User: The target is a ferredoxin from Bacillota: MGKQINLLYFSATDTTAKVLKGIAQGMGSQAKIYDITLPSGREKEISFDKNDLVIVGAPVYAGRIPAFITEYFSKVKGNNTAAVFIALYGNRDYDDALLELKDTFEKNGFVSVAAGAFIGEHSISRKIAYNRPDEEDIKIANNFGAGIMEKLEAVSDLSNIPAIGVKGNYPYRELHPMIPIKPDTNDDCIYCGICSESCPMAAISFDDPKEIDDTKCIRCNSCVKKCPQNAKEFNNEEMKKRAEVMIANLGHIRKEPELFI

The starting nanobody, numbered sequentially along its chain: QVQLQESGGGLVQPGGSLRLSCAASGFTVSDYFMSWVRQAPGEGREWVSSIGIIGGRTYYADSVKGRFTIARDNVKNTLYLLMDSLKSDDTAVYYCARYDLRAPPADASWGQGTQVTVSS

Here is the predicted structure of the unmutated complex.
Amino acid sequence: MGKQINLLYFSATDTTAKVLKGIAQGMGSQAKIYDITLPSGREKEISFDKNDLVIVGAPVYAGRIPAFITEYFSKVKGNNTAAVFIALYGNRDYDDALLELKDTFEKNGFVSVAAGAFIGEHSISRKIAYNRPDEEDIKIANNFGAGIMEKLEAVSDLSNIPAIGVKGNYPYRELHPMIPIKPDTNDDCIYCGICSESCPMAAISFDDPKEIDDTKCIRCNSCVKKCPQNAKEFNNEEMKKRAEVMIANLGHIRKEPELFI
Amino acid sequence: QVQLQESGGGLVQPGGSLRLSCAASGFTVSDYFMSWVRQAPGEGREWVSSIGIIGGRTYYADSVKGRFTIARDNVKNTLYLLMDSLKSDDTAVYYCARYDLRAPPADASWGQGTQVTVSS
């Protein structure tokens, strides 16, 4: 097919990136990476053309794509550009998120080729979708990539690509303000700066990693997972209560990726 | 290929100084969270110092604050550790490490290490 493969993603805990890389592996080509996870990655305007295939990945929060991500994505320009949309969700439901992602790019010169919803370990508790995406998920991602290349080879012009539909509703489900919640940092902290440097929202002070702006925190769990001393933990009682309910409802369920091609 | 090559170690008396170098190839040092980590005989690895991506901020373990300085030279693609006021318990193999902040810390890339011995 000759298209340049591009991966465009927000991936605070590496789960979205892992899926996208698995898809690219199944396509058999090297991919160019556009990682917008850190604030510096969102400073540049980017555009693609007809010689590009863009695989877009984003997490699902409350059944939607986080607003700051869709705001950035709405500025990404295509020009008859092939696109694949991937939503990563924590075993409950992706609701309208995949549709929202597809709609956002279709407004900007992208042609939808395929879409998928993959499962990742939930940020609220390791007991929900533990270790997802796992080896079986990546095999599915590999096969999906091969299938996308077959679909593209079957047409000479993107105007003839078979349309896809994805689950979801418009208007999208209502977003509600997040209650300010942040992790605590215990005395095992060695002040190494990893959490401050890796925070997608720049919520963690560079001068004092124990100082976290709870109005910026999106509860992505990046700092918890990446702390080499395991010094960060969410101790909020309301969040703990929600975690218990979610574990009871979802902890025993294995969901599989849903693909639209 | 990612490669990290440490040098500049040696034998030095207490109170002395050394400059360690880490020549990097296959990546740009300013794009990564770069660290010095040391391992004394019979001990686990101990984080010493890091230099960050955002603004080139520097981070130091309490045991070395005020005595060690981390720096990088983006033209030479080289990481440095300037060690002053050396003590006998600074004796260790010093490793240069590259952390990809989008991946778990266990996925860091490591050099071969350079021996620092502080002894009279």

The structures and binding effects here are model predictions, so experiments might show something different.

My claim is that the G52K mutant binds better than the starting design. Agree or disagree?

Reply: Disagree; predicted binding is far worse. Gly52 in CDR2 only grazes target Glu197. Lysine reaches target Phe206, but the binder shifts, and its Ile53 and Ile54 lose their backbone hydrogen bonds to Glu197. A side chain here probably prevents that close approach.

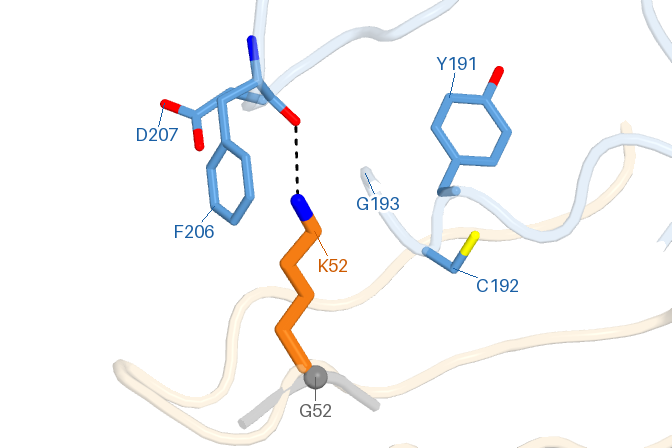
G52K near target Cys192, Gly193 and Phe206, with the old binder laid onto the new pose (old residue gray, new orange, target blue). The close-ups each come from a single predicted structure, whose polar contacts are dashed; only those that persist from model to model count as bonds in the text.

User: Is D107L an upgrade or a downgrade for binding?

Reply: A predicted upgrade, and it is kept. Neither residue at this CDR3 position steadily touches the target, so the effect seems indirect. Binder Arg102 trades its salt bridge with target Asp35 for a backbone hydrogen bond to Lys226, while binder Ala103 meets target Asp14.

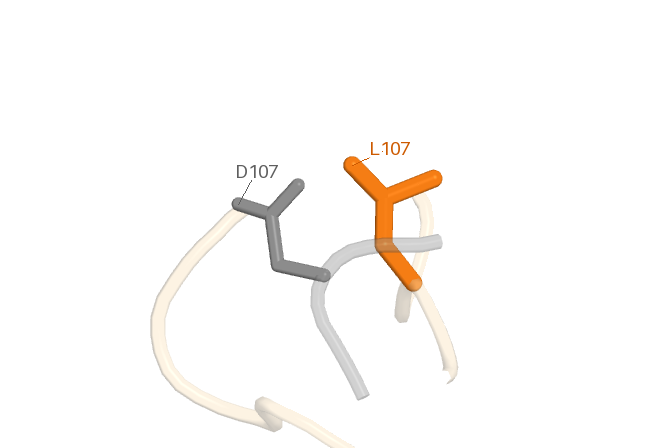
D107L, with no target residue close enough to draw.

User: How does F33Y+P104T alter recognition of the target?

Reply: Modelled recognition improves, and both mutations carry forward. In CDR1, Tyr33 retains phenylalanine's contacts with target Ile194 and Glu197 and adds a hydrogen bond to the Cys192 backbone. In CDR3, Thr104 lies against target Thr13, as proline does, but also bonds to its backbone. This pairing cannot show which mutation helps.

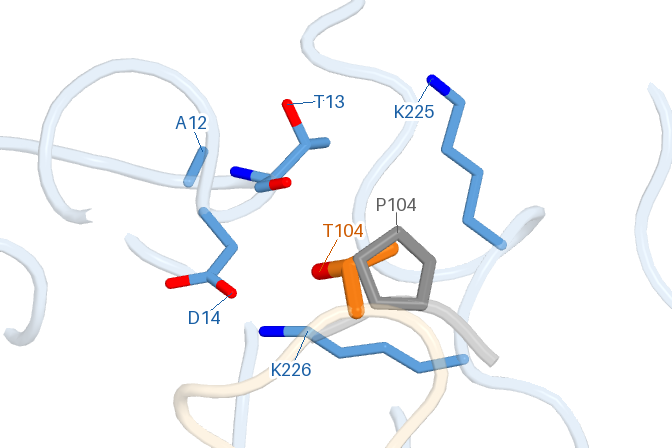
P104T beside target Thr13, Lys225 and Lys226.

User: G52N beats the best design so far. Agree or disagree?

Reply: Disagree; it is predicted to bind far worse. Unlike glycine, asparagine hydrogen-bonds to target Glu197, which also gains a salt bridge with binder Arg57. Yet the backbone bonds from binder Ile53 and Ile54 disappear again, suggesting they matter more.

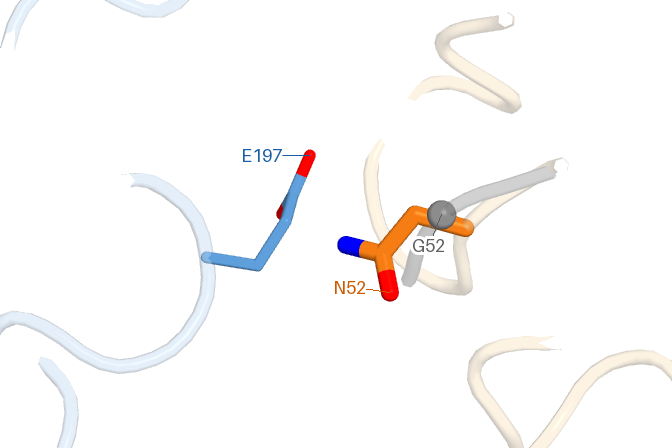
G52N beside target Glu197.

User: Is Y59R an upgrade or a downgrade?

Reply: A predicted downgrade. Tyr59 in CDR2 covers target Cys192 and Gly193 and hydrogen-bonds to Glu197. Arginine bonds instead to the backbone of target Tyr191 and Phe206, apparently too little compensation for releasing Glu197 and losing binder Ile54's packing.

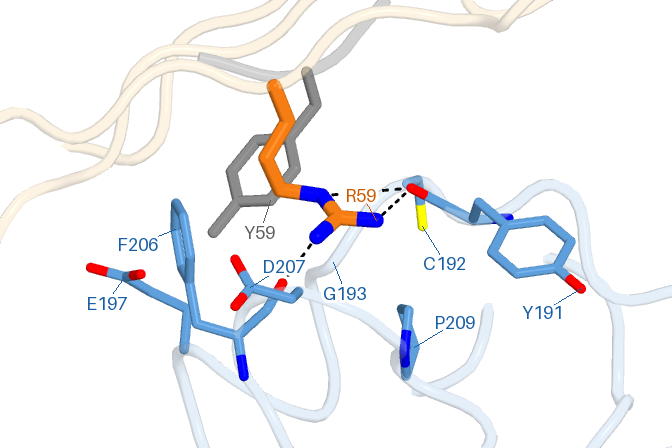
Y59R among target Tyr191, Glu197 and Phe206.

User: What does Y33M+T104H do to recognition?

Reply: Computed recognition becomes far worse. Methionine still fits against target Ile194 and Glu197 but lacks tyrosine's bond to Cys192. Histidine gives up threonine's hold on target Thr13 and only brushes Lys225. Either mutation, or both, could be responsible.

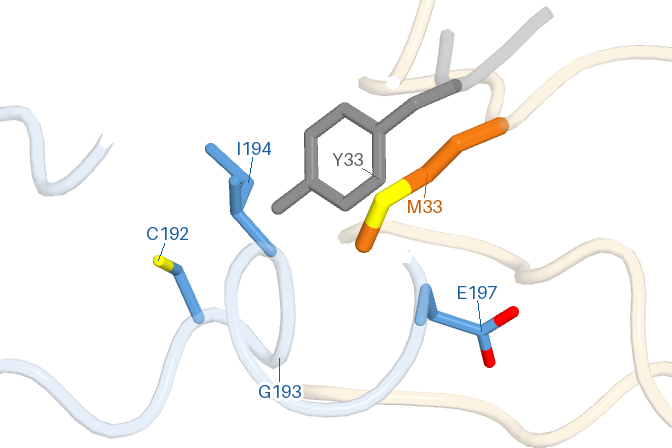
Y33M beside target Cys192, Ile194 and Glu197.

User: Y59W binds better than the best design so far. Do you agree?

Reply: No, predicted binding is worse. Tryptophan keeps the contacts with target Cys192 and Gly193 and reaches Phe206 but, like arginine, loses Glu197. An aromatic ring seems insufficient without tyrosine's hydroxyl.

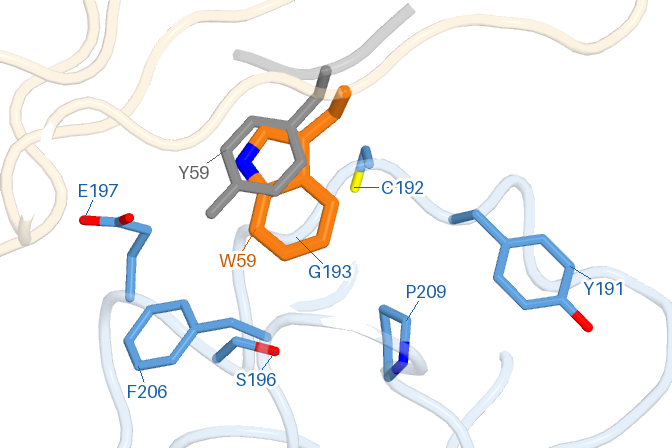
Y59W near target Cys192, Glu197 and Phe206.

User: Would A106P be an upgrade or a downgrade?

Reply: An upgrade in the predictions, and it is kept. Ala106 in CDR3 has no lasting target contact, whereas proline rests against target Lys226, which binder Thr104 now touches too. The ring may both stiffen the loop and suit lysine's hydrocarbon stem.

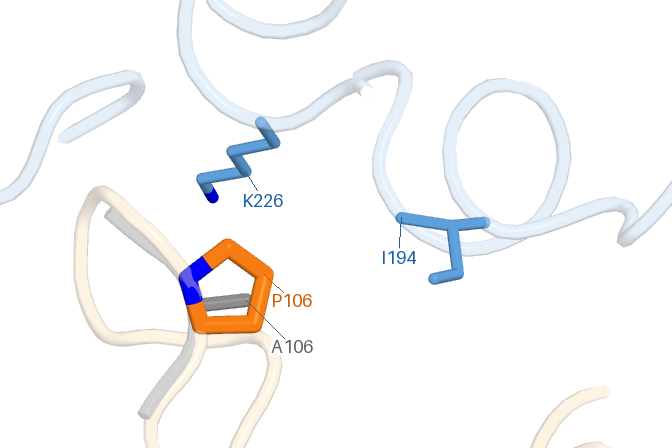
A106P beside target Ile194 and Lys226.

User: How does Y59N+T104Q change recognition?

Reply: It worsens in the model. Gln104 preserves threonine's contacts, while the shorter Asn59 touches only target Cys192, losing Gly193 and Glu197. That points toward binder position 59, although this mutant does not isolate it.

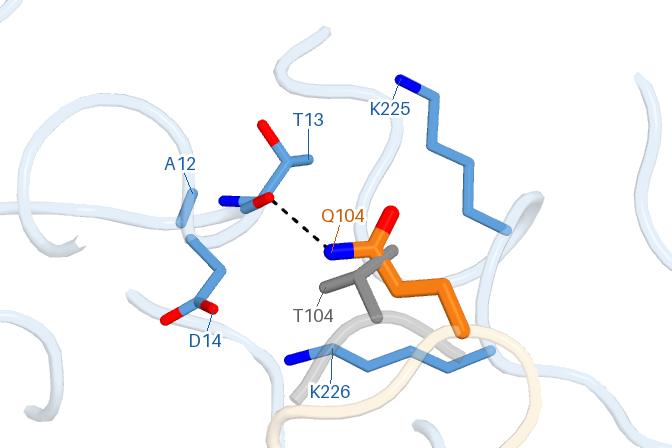
T104Q near target Thr13, Lys225 and Lys226.

User: P105Q improves on the best design so far. Agree or disagree?

Reply: Disagree; it is expected to bind worse. Pro105 in CDR3 just grazes target Lys225, and glutamine finds no steady partner. Binder Leu101 also slips off target Glu197, so proline may serve mainly to shape the loop.

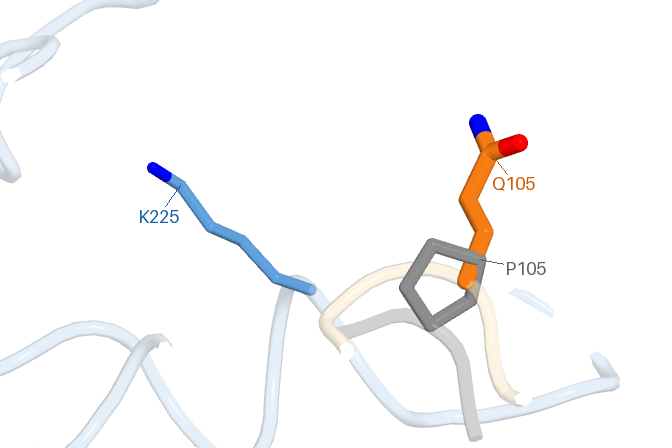
P105Q near target Lys225.

User: Is T104M+P105R a step up or down?

Reply: A step down in predicted binding. Methionine still touches target Thr13 but loses threonine's hydrogen bond and its contacts with target Lys225 and Lys226. Arginine removes the proline without gaining a stable contact. Their effects cannot be separated here.

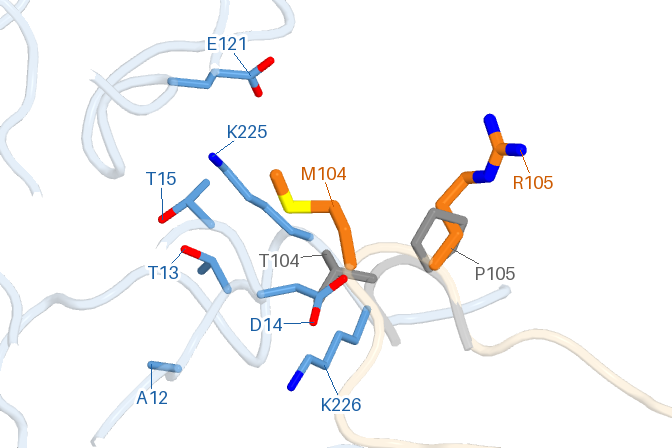
T104M+P105R near target Thr13, Lys225 and Lys226.

User: How does I54V affect recognition?

Reply: Predicted recognition is about unchanged, and isoleucine stays. At this CDR2 position, both residues nestle against target Glu197 and Phe206 and bond to Glu197 through their backbone. Isoleucine's extra carbon appears dispensable.

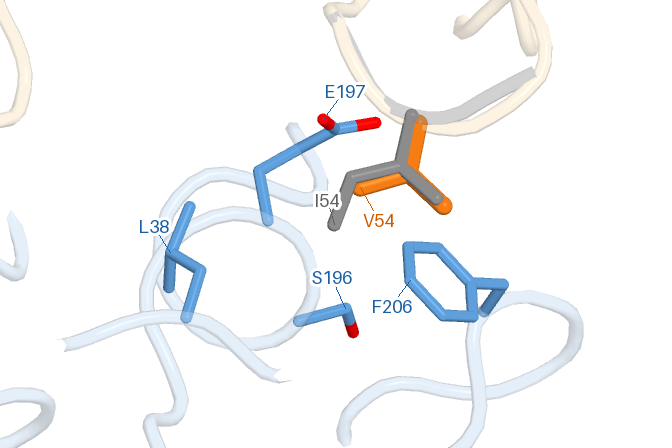
I54V beside target Glu197 and Phe206.

User: With Pro106 now present, G52N beats the best design so far. Agree or disagree?

Reply: Disagree; modelled binding is worse. Binder Asn52 and Arg57 again engage target Glu197, while binder Ile53 and Ile54 lose their backbone bonds to it. Glycine's lack of a side chain still looks useful.

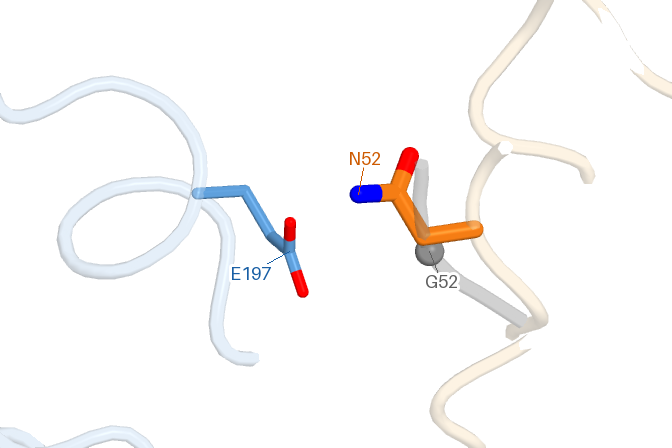
G52N next to target Glu197.

User: Is T104D+P106S an upgrade or a downgrade?

Reply: A computed downgrade. Aspartate loses threonine's contacts with target Thr13, Lys225 and Lys226 and hardly reaches Asp14, whose like charge may repel it. Serine loses proline's contact with Lys226. Either could contribute, and a restored salt bridge between binder Arg102 and target Asp35 does not rescue the mutant.

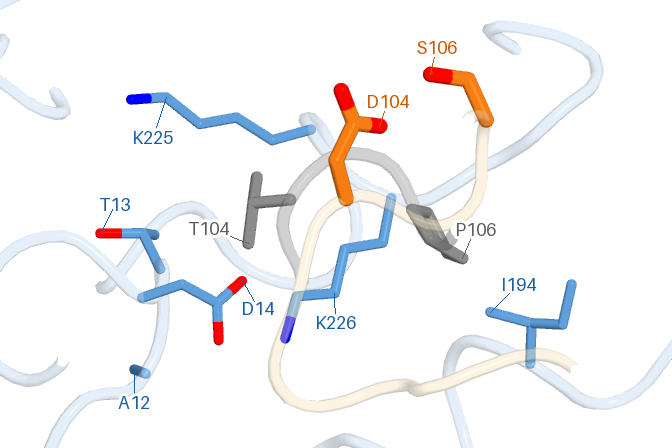
T104D+P106S near target Thr13, Asp14 and Lys226.

User: How does L101Q alter recognition?

Reply: It is predicted to become far worse. Leu101 in CDR3 sits against target Ile194 and Glu197. Glutamine keeps the backbone bond to target Lys226 and adds a hydrogen bond to Glu197's backbone, but loses Ile194. That hydrophobic contact is probably worth more than the new bond.

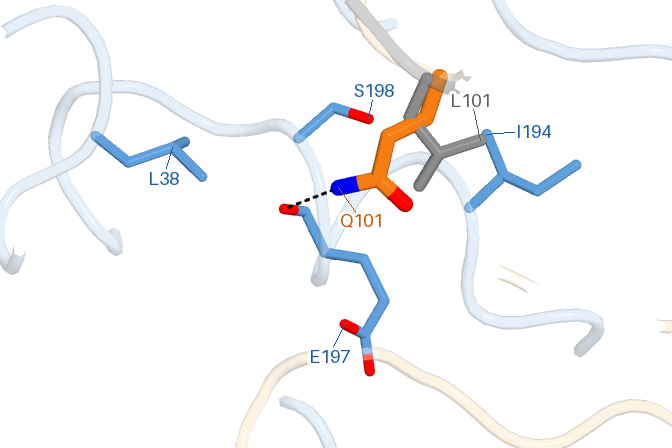
L101Q beside target Ile194, Glu197 and Ser198.

User: T104P binds better than the best design so far. Agree or disagree?

Reply: Disagree; they are predicted to be about equal, so threonine stays. Proline loses the hydrogen bond to target Thr13 but still contacts Thr13, Lys225 and Lys226. Fit seems more important than that bond, which suggests F33Y supplies most of the earlier paired gain.

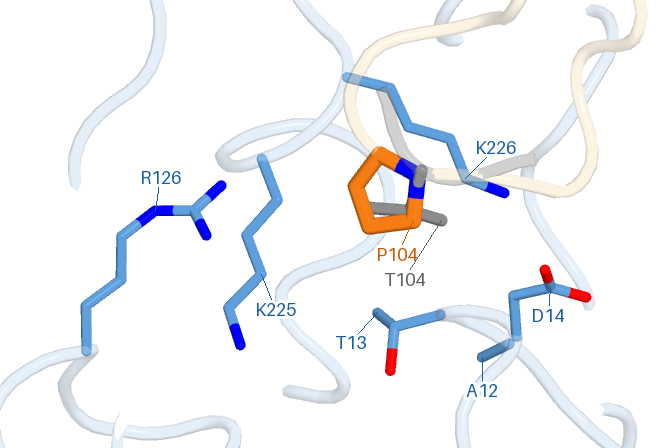
T104P near target Thr13, Lys225 and Lys226.

User: Which design is best overall?

Reply: F33Y+P104T+A106P+D107L, which has a confidently modelled interface and is predicted to bind far better than the start: QVQLQESGGGLVQPGGSLRLSCAASGFTVSDYYMSWVRQAPGEGREWVSSIGIIGGRTYYADSVKGRFTIARDNVKNTLYLLMDSLKSDDTAVYYCARYDLRATPPLASWGQGTQVTVSS

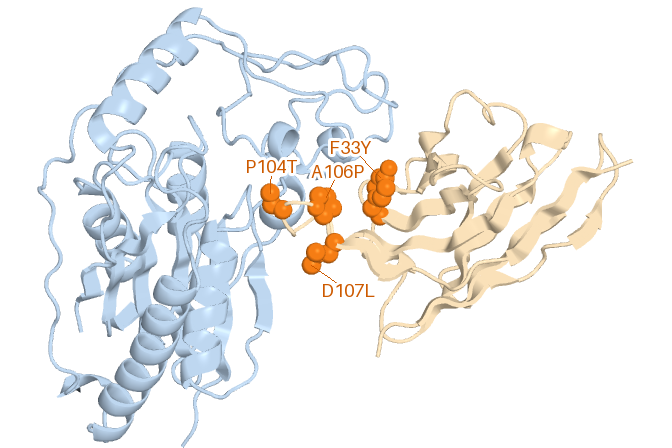
The final complex, with the target pale blue, the binder pale orange and the mutated side chains as orange spheres.

User: What does this target want from a binder?

Reply: The predictions favor surrounding target Glu197 with hydrogen bonds from binder Tyr59 and the backbone of binder residues 53 and 54, with Gly52 apparently leaving room. Isoleucine or valine at 54 covers target Phe206 alongside binder Arg57, while framework Trp47 lies against target Ile190 and Cys192.

Around target Ile194, they favor a hydrophobic Leu101 on the binder and a Tyr33 that can also bond to the target backbone. In CDR3, they prefer compact threonine or proline at 104 against target Thr13, Lys225 and Lys226, prolines at 105 and 106, and leucine over aspartate at 107.

They disfavor added bulk at binder position 52, replacing Tyr59, and trading close nonpolar contacts for polar ones. A new hydrogen bond or salt bridge may not repay the contacts it displaces.